The target was a DivIVA domain-containing protein from Saccharothrix, with this sequence: MSFTSHAGKVRDPTLPHAHRVSALKSCVQLYHPLGFQETLEFLRTTAGRFERDENALLAALEVLEQSRAAWQAAVAEYAERRRAEKRAGSRVPREPNPYRPTRWYG

The starting binder was a nanobody, numbered here sequentially along its chain: EVQLVESGGGTVQPGGSLRLSCEVSGTFSGFIVLGWDRQAPGKQRELVATITPRGFTNYADSVKGRFAISRDKDKNTVYLEMNNLKPEDTAVYYCDVFEFDVIAGGISHSWGQGTQVTVSS

Modelled complex:
Amino acid sequence: MSFTSHAGKVRDPTLPHAHRVSALKSCVQLYHPLGFQETLEFLRTTAGRFERDENALLAALEVLEQSRAAWQAAVAEYAERRRAEKRAGSRVPREPNPYRPTRWYG
Amino acid sequence: EVQLVESGGGTVQPGGSLRLSCEVSGTFSGFIVLGWDRQAPGKQRELVATITPRGFTNYADSVKGRFAISRDKDKNTVYLEMNNLKPEDTAVYYCDVFEFDVIAGGISHSWGQGTQVTVSS
Repeated sequence: MSFTSHAGKVRDPTLPHAHRVSALKSCVQLYHPLGFQETLEFLRTTAGRFERDENALLAALEVLEQSRAAWQAAVAEYAERRRAEKRAGSRVPREPNPYRPTRWYG
Repeated sequence: EVQLVESGGGTVQPGGSLRLSCEVSGTFSGFIVLGWDRQAPGKQRELVATITPRGFTNYADSVKGRFAISRDKDKNTVYLEMNNLKPEDTAVYYCDVFEFDVIAGGISHSWGQGTQVTVSS
């Protein structure tokens, strides 16, 4: 199941709160820029007690989504630069990919 | 580099009010959370209020119902309205910015020099 599908469940008020919290943790499993536990702790610190509080849960998802969007934009920019280098005849990157996501793909 | 300048601190009596301001300037890729910390003498720094880009707010239990965080997108300014102030609120208050570090691939944290709030009878 995709990040977006799990995020949809977090936002679904017809689901029990515990199920919505599980969906947030699934979003973190798919995107954890600090590591899984550290990303959850960051969300608790900045958005509050999302296990108990719906406002904190929605805030935590927004925080995670903004981080993921910034990361995706950076990856897309690198990919576009690589395509331009290949069109100009360079088959070897001028720089290594600095956005290789070893932290969240293992 | 992100630069943060806090202002609006001062001395007030218990029950008083203050409004803190934070001007956010400089180069950054975009914030994911803005907030206010405080640190009282001999205590650990604590995050007291946060606001997301869409306007979701969160507060520490010790200030909930008394403090209100807001921002003015046009001025790149974050505010903290502090009401019904108590001696326990005496601290240096810092404006925080959390942003995505595109080089390290993680989240980074910046804050300013702080502004002193003193609540005394």

The site was largely helical. The nanobody's CDR1 lay against target Phe42, Thr46, Val63, Gln66 and Ser67, while CDR2 covered Leu58, Ala59 and Glu62 and hydrogen-bonded to the backbone of Thr46. CDR3 reached from target Leu34 and Phe42 to Ala70, Trp71 and Ala74, and framework Asp61 formed a salt bridge with target Arg49.

All structures and binding effects described here were model predictions, and experiments might show something different. Each step altered the best design so far, the incumbent, and was judged against it.

## Step 1: I32L

Binder Ile32, in CDR1, rested on target Phe42, Gln66 and Ser67. For binding to the target, I32L was predicted to be beneficial, and the variant became the incumbent. Leucine kept Gln66 and Ser67 but left Phe42, while binder Val102 gained a backbone hydrogen bond to target Tyr99. Moving the side-chain branch outward may have let the loops settle better.

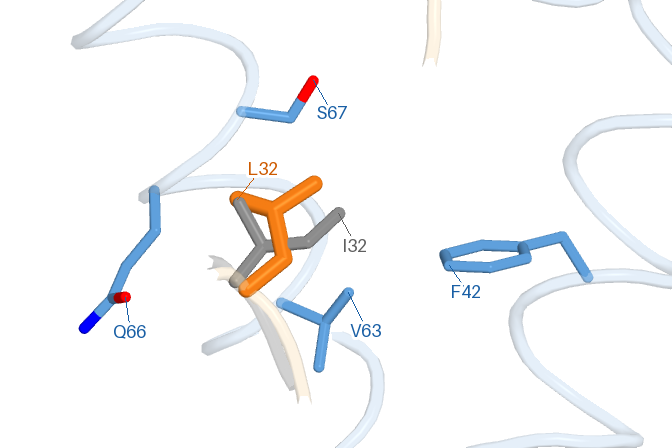
I32L beside target Phe42, Val63, Gln66 and Ser67, with the old side chain gray, the new one orange and target residues blue. Only one of the repeated predictions is pictured each time, with dashes for its possible hydrogen bonds; the text counts only contacts that most of the models share.

## Step 2: P53S and V102I

In CDR2, Pro53 lay against target Gln66; in CDR3, Val102 made the backbone bond to Tyr99. Computationally, the binder carrying P53S and V102I bound very unfavorably compared with the incumbent. Ser53 hydrogen-bonded to target Glu62 and Gln66, and Ile102 exchanged the Tyr99 bond for contact with Ala74. The new polar bonds perhaps could not repay the loss of proline's rigidity, though either swap could have been responsible.

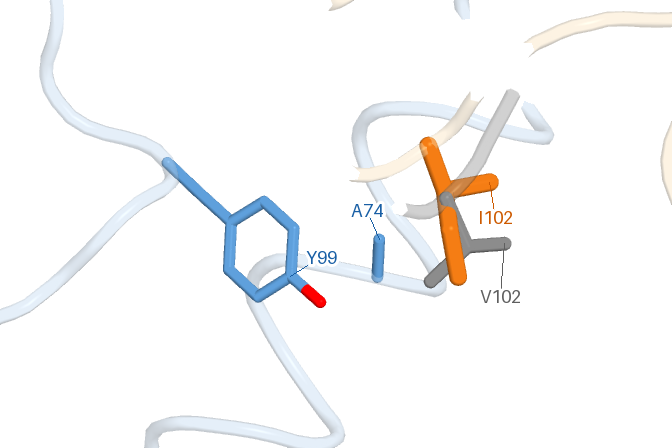
V102I with target Ala74 and Tyr99.

## Step 3: L32G

This swap removed the binder side chain lying on target Gln66 and Ser67. The model suggested that L32G left affinity far lower than before. Glycine only grazed Gln66, and binder Val33 and Leu47 both lost target Thr46. Binder Phe31 and Phe100 picked up nearby contacts, but apparently could not replace leucine's bulk.

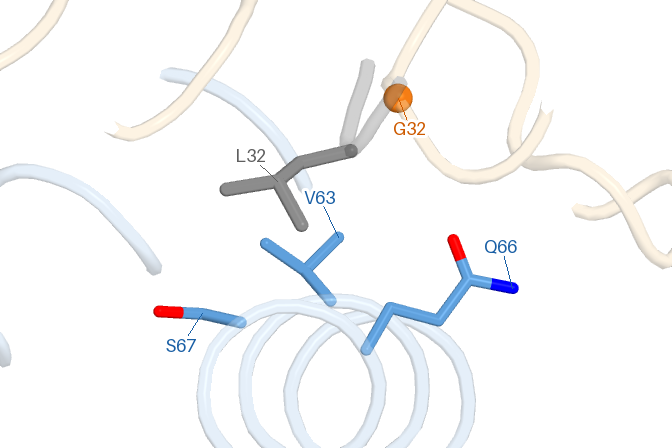
L32G with target Val63, Gln66 and Ser67.

## Step 4: I103N and G105A

In CDR3, Ile103 skimmed target Pro98 and Gly105 skimmed Pro33. Modeled together, I103N and G105A appeared to leave binding essentially unaffected, and the incumbent stayed. Asn103 and Ala105 were likewise only marginally in contact, which probably explained the tolerance.

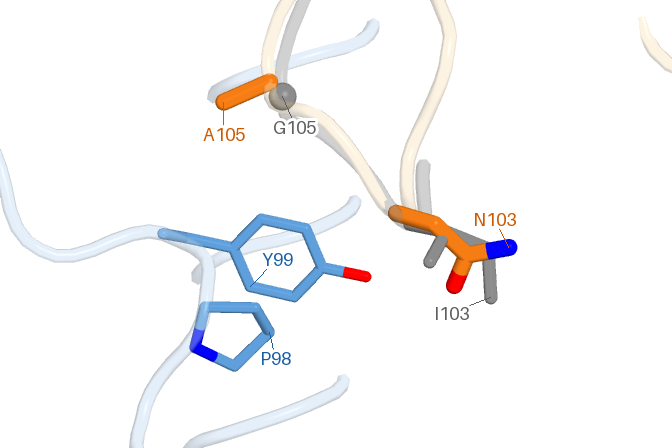
I103N and G105A near target Pro98 and Tyr99.

## Step 5: R54N and F100I

Binder Arg54 lay against target Glu62 and bonded to it through the backbone, close to the like charge of Arg11. Binder Phe100 covered target Ala70, Trp71 and Tyr99. For predicted binding, R54N with F100I was severely detrimental. Asn54 retained Glu62, but the pose shifted and Ile100 sat on target Pro33, Leu34 and Phe42 instead. The broad aromatic ring may have been needed to hold CDR3 by Trp71.

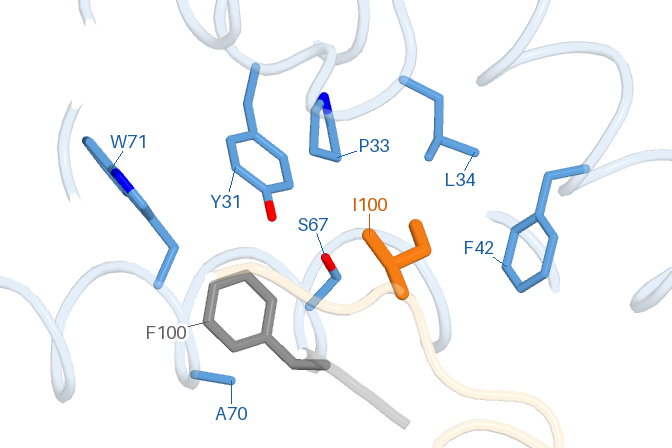
F100I with target Pro33, Leu34, Phe42, Ala70 and Trp71.

## Step 6: F100R and I107V

Beside Phe100 and its patch around target Trp71, binder Ile107 contacted target Pro33, Leu34 and Phe42. The swaps F100R and I107V were computed to be very harmful to binding. The variant could not be placed reliably on the target. Adding a charge and trimming a side chain at two nonpolar patches offered a plausible, though unresolved, explanation.

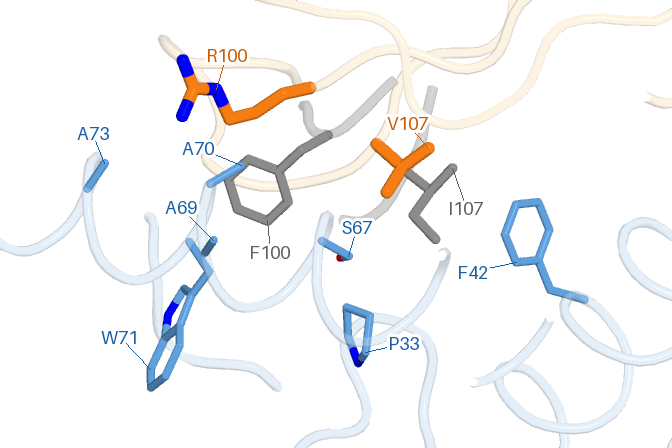
F100R and I107V laid onto the incumbent's pose, near target Pro33, Phe42, Ala70 and Trp71.

## Step 7: T50S and P53E

In CDR2, Thr50 both leaned on target Thr46 and hydrogen-bonded to its backbone, while Pro53 met Gln66. In the calculations, the binder carrying T50S and P53E bound much less favorably than the incumbent. Ser50 kept the bond but lost the packing, presumably for want of a methyl group. Glu53 still touched Gln66 and made a backbone bond to target Glu62, but brought a negative charge near that acid. Either change could have been costly.

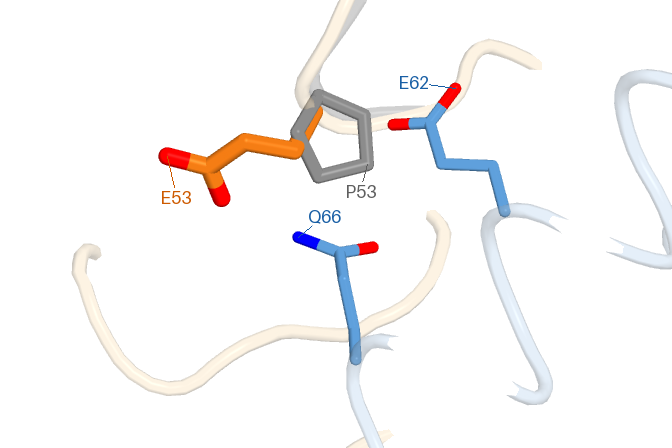
P53E with target Glu62 and Gln66.

## Step 8: F98R

Phe98, in the binder's CDR3, sat against target Phe42. According to the model, F98R left affinity far below its previous level. No dependable pose emerged. A flexible, charged side chain was probably a poor substitute for a hydrophobic partner to that ring.

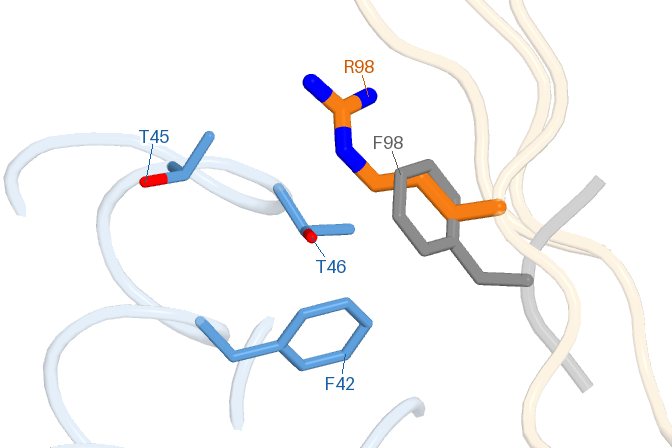
F98R with target Phe42, Thr45 and Thr46.

## Step 9: V33I and F56L

Binder Val33 fitted against target Thr46 and Val63, and binder Phe56 covered Leu58 and Ala59. When modeled, V33I with F56L appeared to impair binding severely. The complex had no well-defined arrangement. Although both swaps preserved hydrophobicity, crowding at position 33 or lost ring surface at 56 may have spoiled the fit.

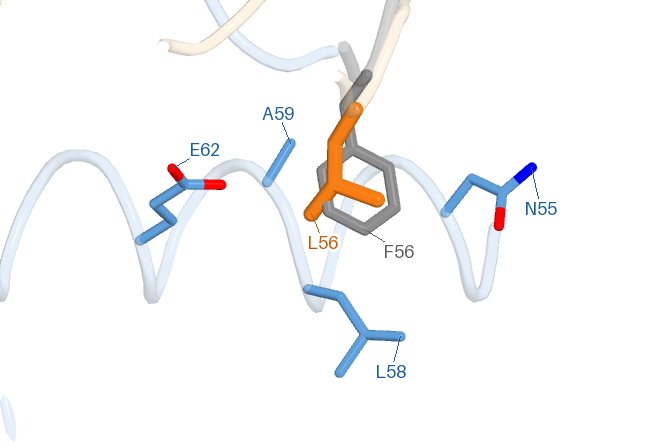
F56L with target Asn55, Leu58, Ala59 and Glu62.

## Step 10: L32V and F98L

These swaps shrank binder Leu32, on target Gln66 and Ser67, and Phe98, on Phe42. For binding, L32V with F98L was predicted to be highly detrimental. Val32 touched Val63 and Gln66, and Leu98 still reached Phe42, but binder Leu47 and Thr50 lost their packing around target Thr46. Smaller residues in the center may have unsettled the neighboring surface.

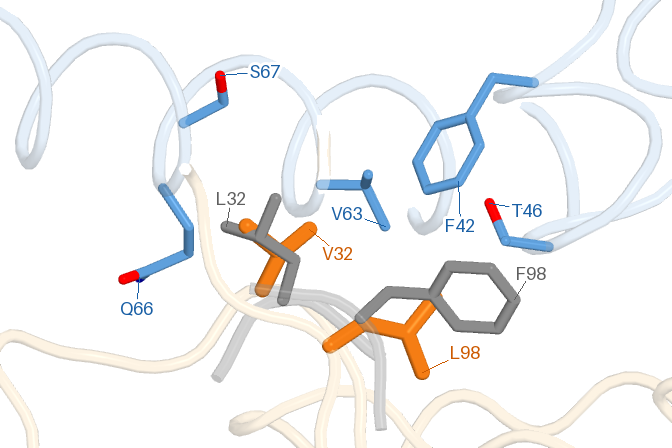
L32V and F98L with target Phe42, Thr46, Val63, Gln66 and Ser67.

## Step 11: I107V

Binder Ile107, which touched target Pro33, Leu34 and Phe42, was now changed alone. The computed effect of I107V on binding was very harmful. Removing one carbon left no credible pose, suggesting a closely fitted contact. This swap could by itself have accounted for step 6, leaving the effect of F100R uncertain.

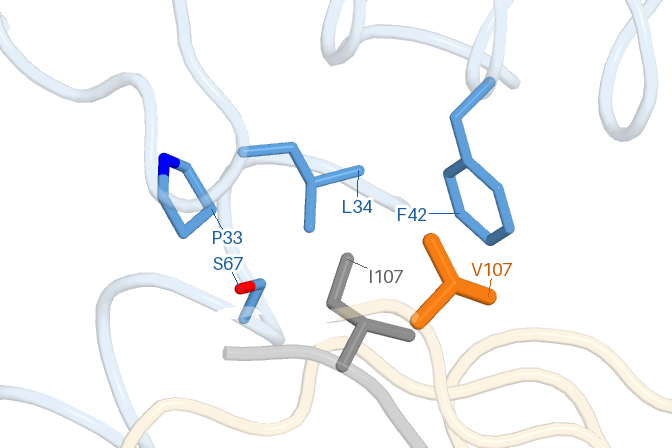
I107V with target Pro33, Leu34, Phe42 and Ser67.

## Step 12: T50Q and T52F

Binder Thr50 hydrogen-bonded to the backbone of target Thr46, and Thr52 to Glu62. Computationally, the binder carrying T50Q and T52F compared very unfavorably with the incumbent. Its position on the target was uncertain. Both replacements were larger and removed a hydroxyl, so crowding and lost hydrogen bonds were likely contributors.

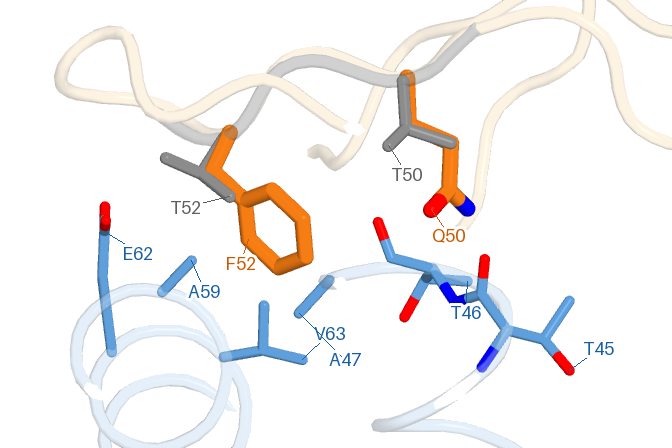
T50Q and T52F laid onto the incumbent's pose, near target Thr46, Ala59, Glu62 and Val63.

## Step 13: R54Q and I107T

Binder Arg54 engaged target Glu62, and Ile107 lay on Pro33, Leu34 and Phe42. The model suggested that R54Q with I107T left affinity lower than before. Gln54 still hydrogen-bonded to Glu62, but Thr107 lost Pro33, and the salt bridge from binder Asp61 to target Arg49 disappeared. A polar residue may have suited the greasy patch poorly, although the contacts did not explain why this pair suffered less than I107V.

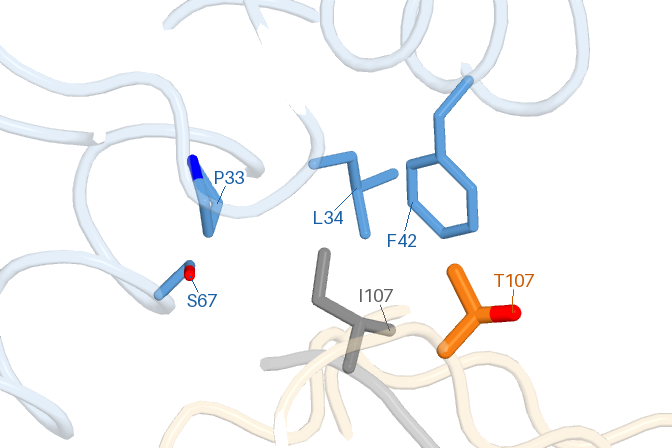
I107T with target Pro33, Leu34, Phe42 and Ser67.

## Step 14: R54Q and V102S

Binder Arg54 and Val102 made backbone bonds to target Glu62 and Tyr99, respectively. The case modeled here was R54Q with V102S, and it appeared to impair binding greatly. Without a trustworthy pose, the cause remained unclear, particularly as Gln54 had reached Glu62 in the preceding step.

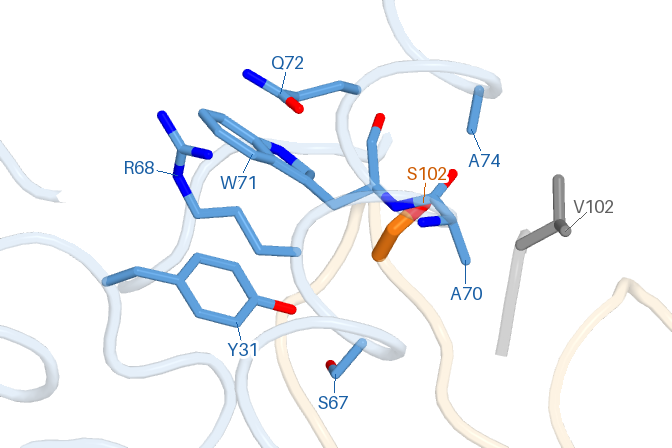
V102S laid onto the incumbent's pose, near target Ala70, Trp71 and Ala74.

## Step 15: F98W and G105L

Both swaps enlarged CDR3 residues: Phe98, on target Phe42, and Gly105, which brushed Pro33. For predicted binding, F98W with G105L was beneficial, and this design became the incumbent. Trp98 spanned target Phe42 and Thr46, while Leu105 reached target Pro98. The added nonpolar surface apparently outweighed the loss of binder Val102's bond to Tyr99, though neither swap could be credited separately.

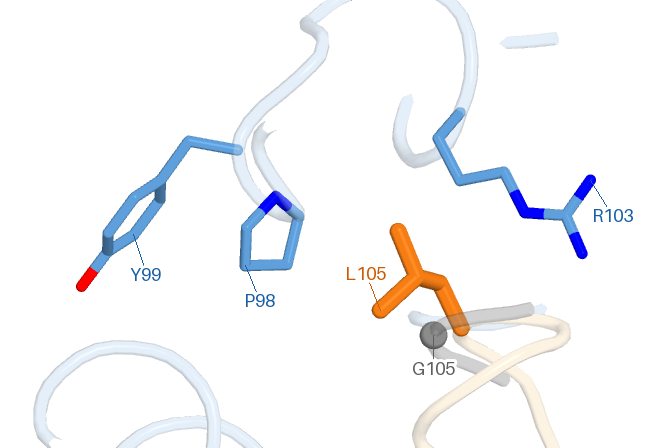
G105L with target Pro98, Tyr99 and Arg103.

## Step 16: F56V and I107M

Binder Phe56 covered target Leu58 and Ala59, and Ile107 met Pro33, Leu34 and Phe42. Together, F56V and I107M were expected to harm binding greatly. Val56 lost Leu58, Met107 lost Pro33, and binder Leu105 came off target Pro98. Hydrophobicity without the original shapes seemed insufficient.

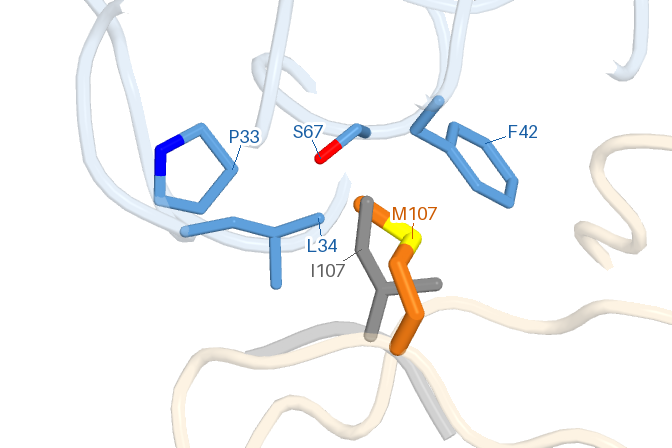
I107M with target Pro33, Leu34, Phe42 and Ser67.

## Step 17: T52I

Binder Thr52 hydrogen-bonded to target Glu62. The binder carrying T52I was computed to bind far less favorably than the incumbent. Isoleucine pressed against Ala59, Glu62 and Val63, while binder Arg54 traded its backbone bond to Glu62 for a salt bridge. These gains evidently did not compensate, suggesting that the acid was better served by a small hydroxyl-bearing neighbor.

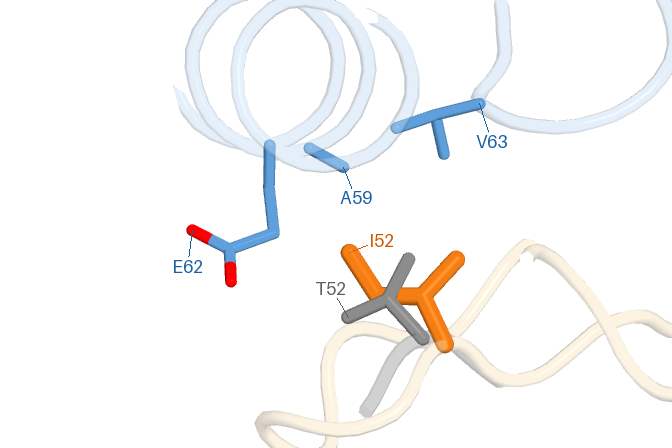
T52I with target Ala59, Glu62 and Val63.

## Step 18: V102S and G106T

In CDR3, Val102 now rested on target Ala74, and Gly106 lay at the edge of Pro33. The model suggested that V102S with G106T left affinity higher than before, and the pair was carried forward. Ser102 made only glancing contact with Ala74 and Tyr99, whereas Thr106 hydrogen-bonded to the backbone of Pro33. That bond was the likelier source of the gain, although it was not tested alone.

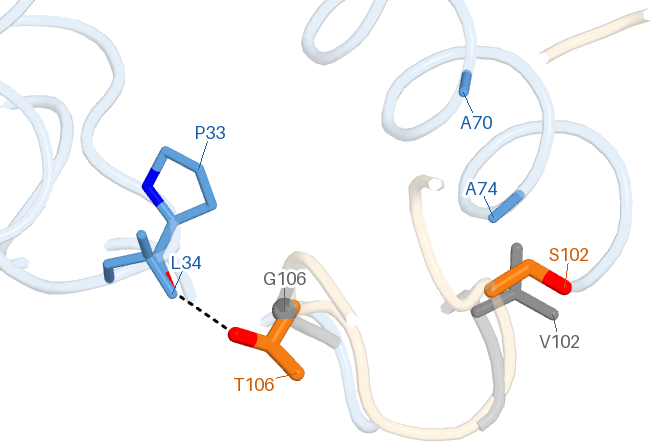
V102S and G106T with target Pro33, Leu34, Ala70 and Ala74.

## Step 19: T106S

This swap removed the methyl group from binder Thr106, the residue bonded to target Pro33. In the model, T106S appeared to leave binding about the same, and the incumbent was retained. Serine preserved the hydrogen bond, implying that the hydroxyl mattered more than the methyl.

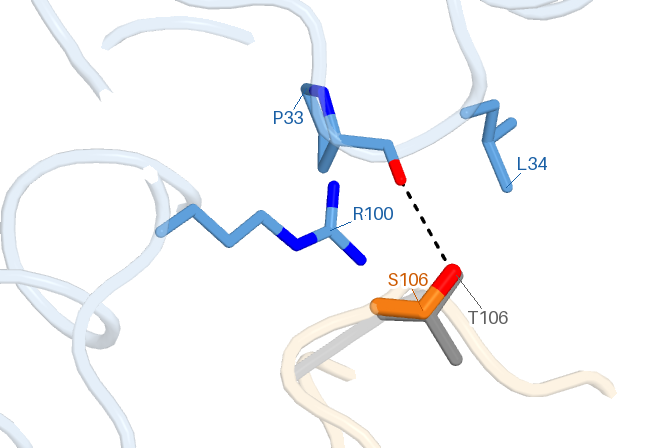
T106S with target Pro33, Leu34 and Arg100.

## The resulting design

The best design, from step 18, carried I32L, F98W, V102S, G105L and G106T. It had a confidently modeled interface and was predicted to bind far better than the starting nanobody.

Its sequence was: EVQLVESGGGTVQPGGSLRLSCEVSGTFSGFLVLGWDRQAPGKQRELVATITPRGFTNYADSVKGRFAISRDKDKNTVYLEMNNLKPEDTAVYYCDVWEFDSIALTISHSWGQGTQVTVSS

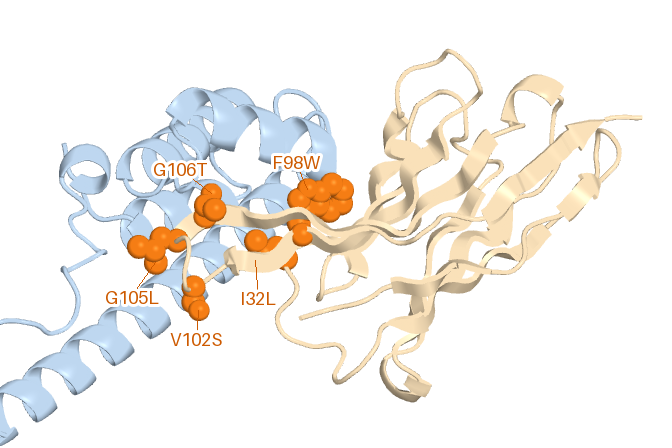
The final complex, with the target pale blue, the binder pale orange and side chains that differ from the start as orange spheres.

The predictions favored closely fitted hydrophobic residues across this site: binder Leu32 against target Gln66 and Ser67, a large aromatic at binder position 98 against Phe42 and Thr46, and Ile107 against Pro33, Leu34 and Phe42. With evidence only from paired swaps, they also favored keeping binder Phe56 on target Leu58 and Ala59, Phe100 on Ala70 and Trp71, and Val33 and Pro53 unchanged, and adding Leu105 by target Pro98.

The preferred polar contacts came from small hydroxyl-bearing residues: binder Thr52 to target Glu62, Thr50 to the backbone of Thr46, and threonine or serine at 106 to the backbone of Pro33. Binder positions 102 and 103 could accept polar residues in some combinations. The predictions argued against shrinking binder residues 32 or 107, placing a charge against target Phe42, or giving up the hydroxyl beside Glu62 for extra bulk.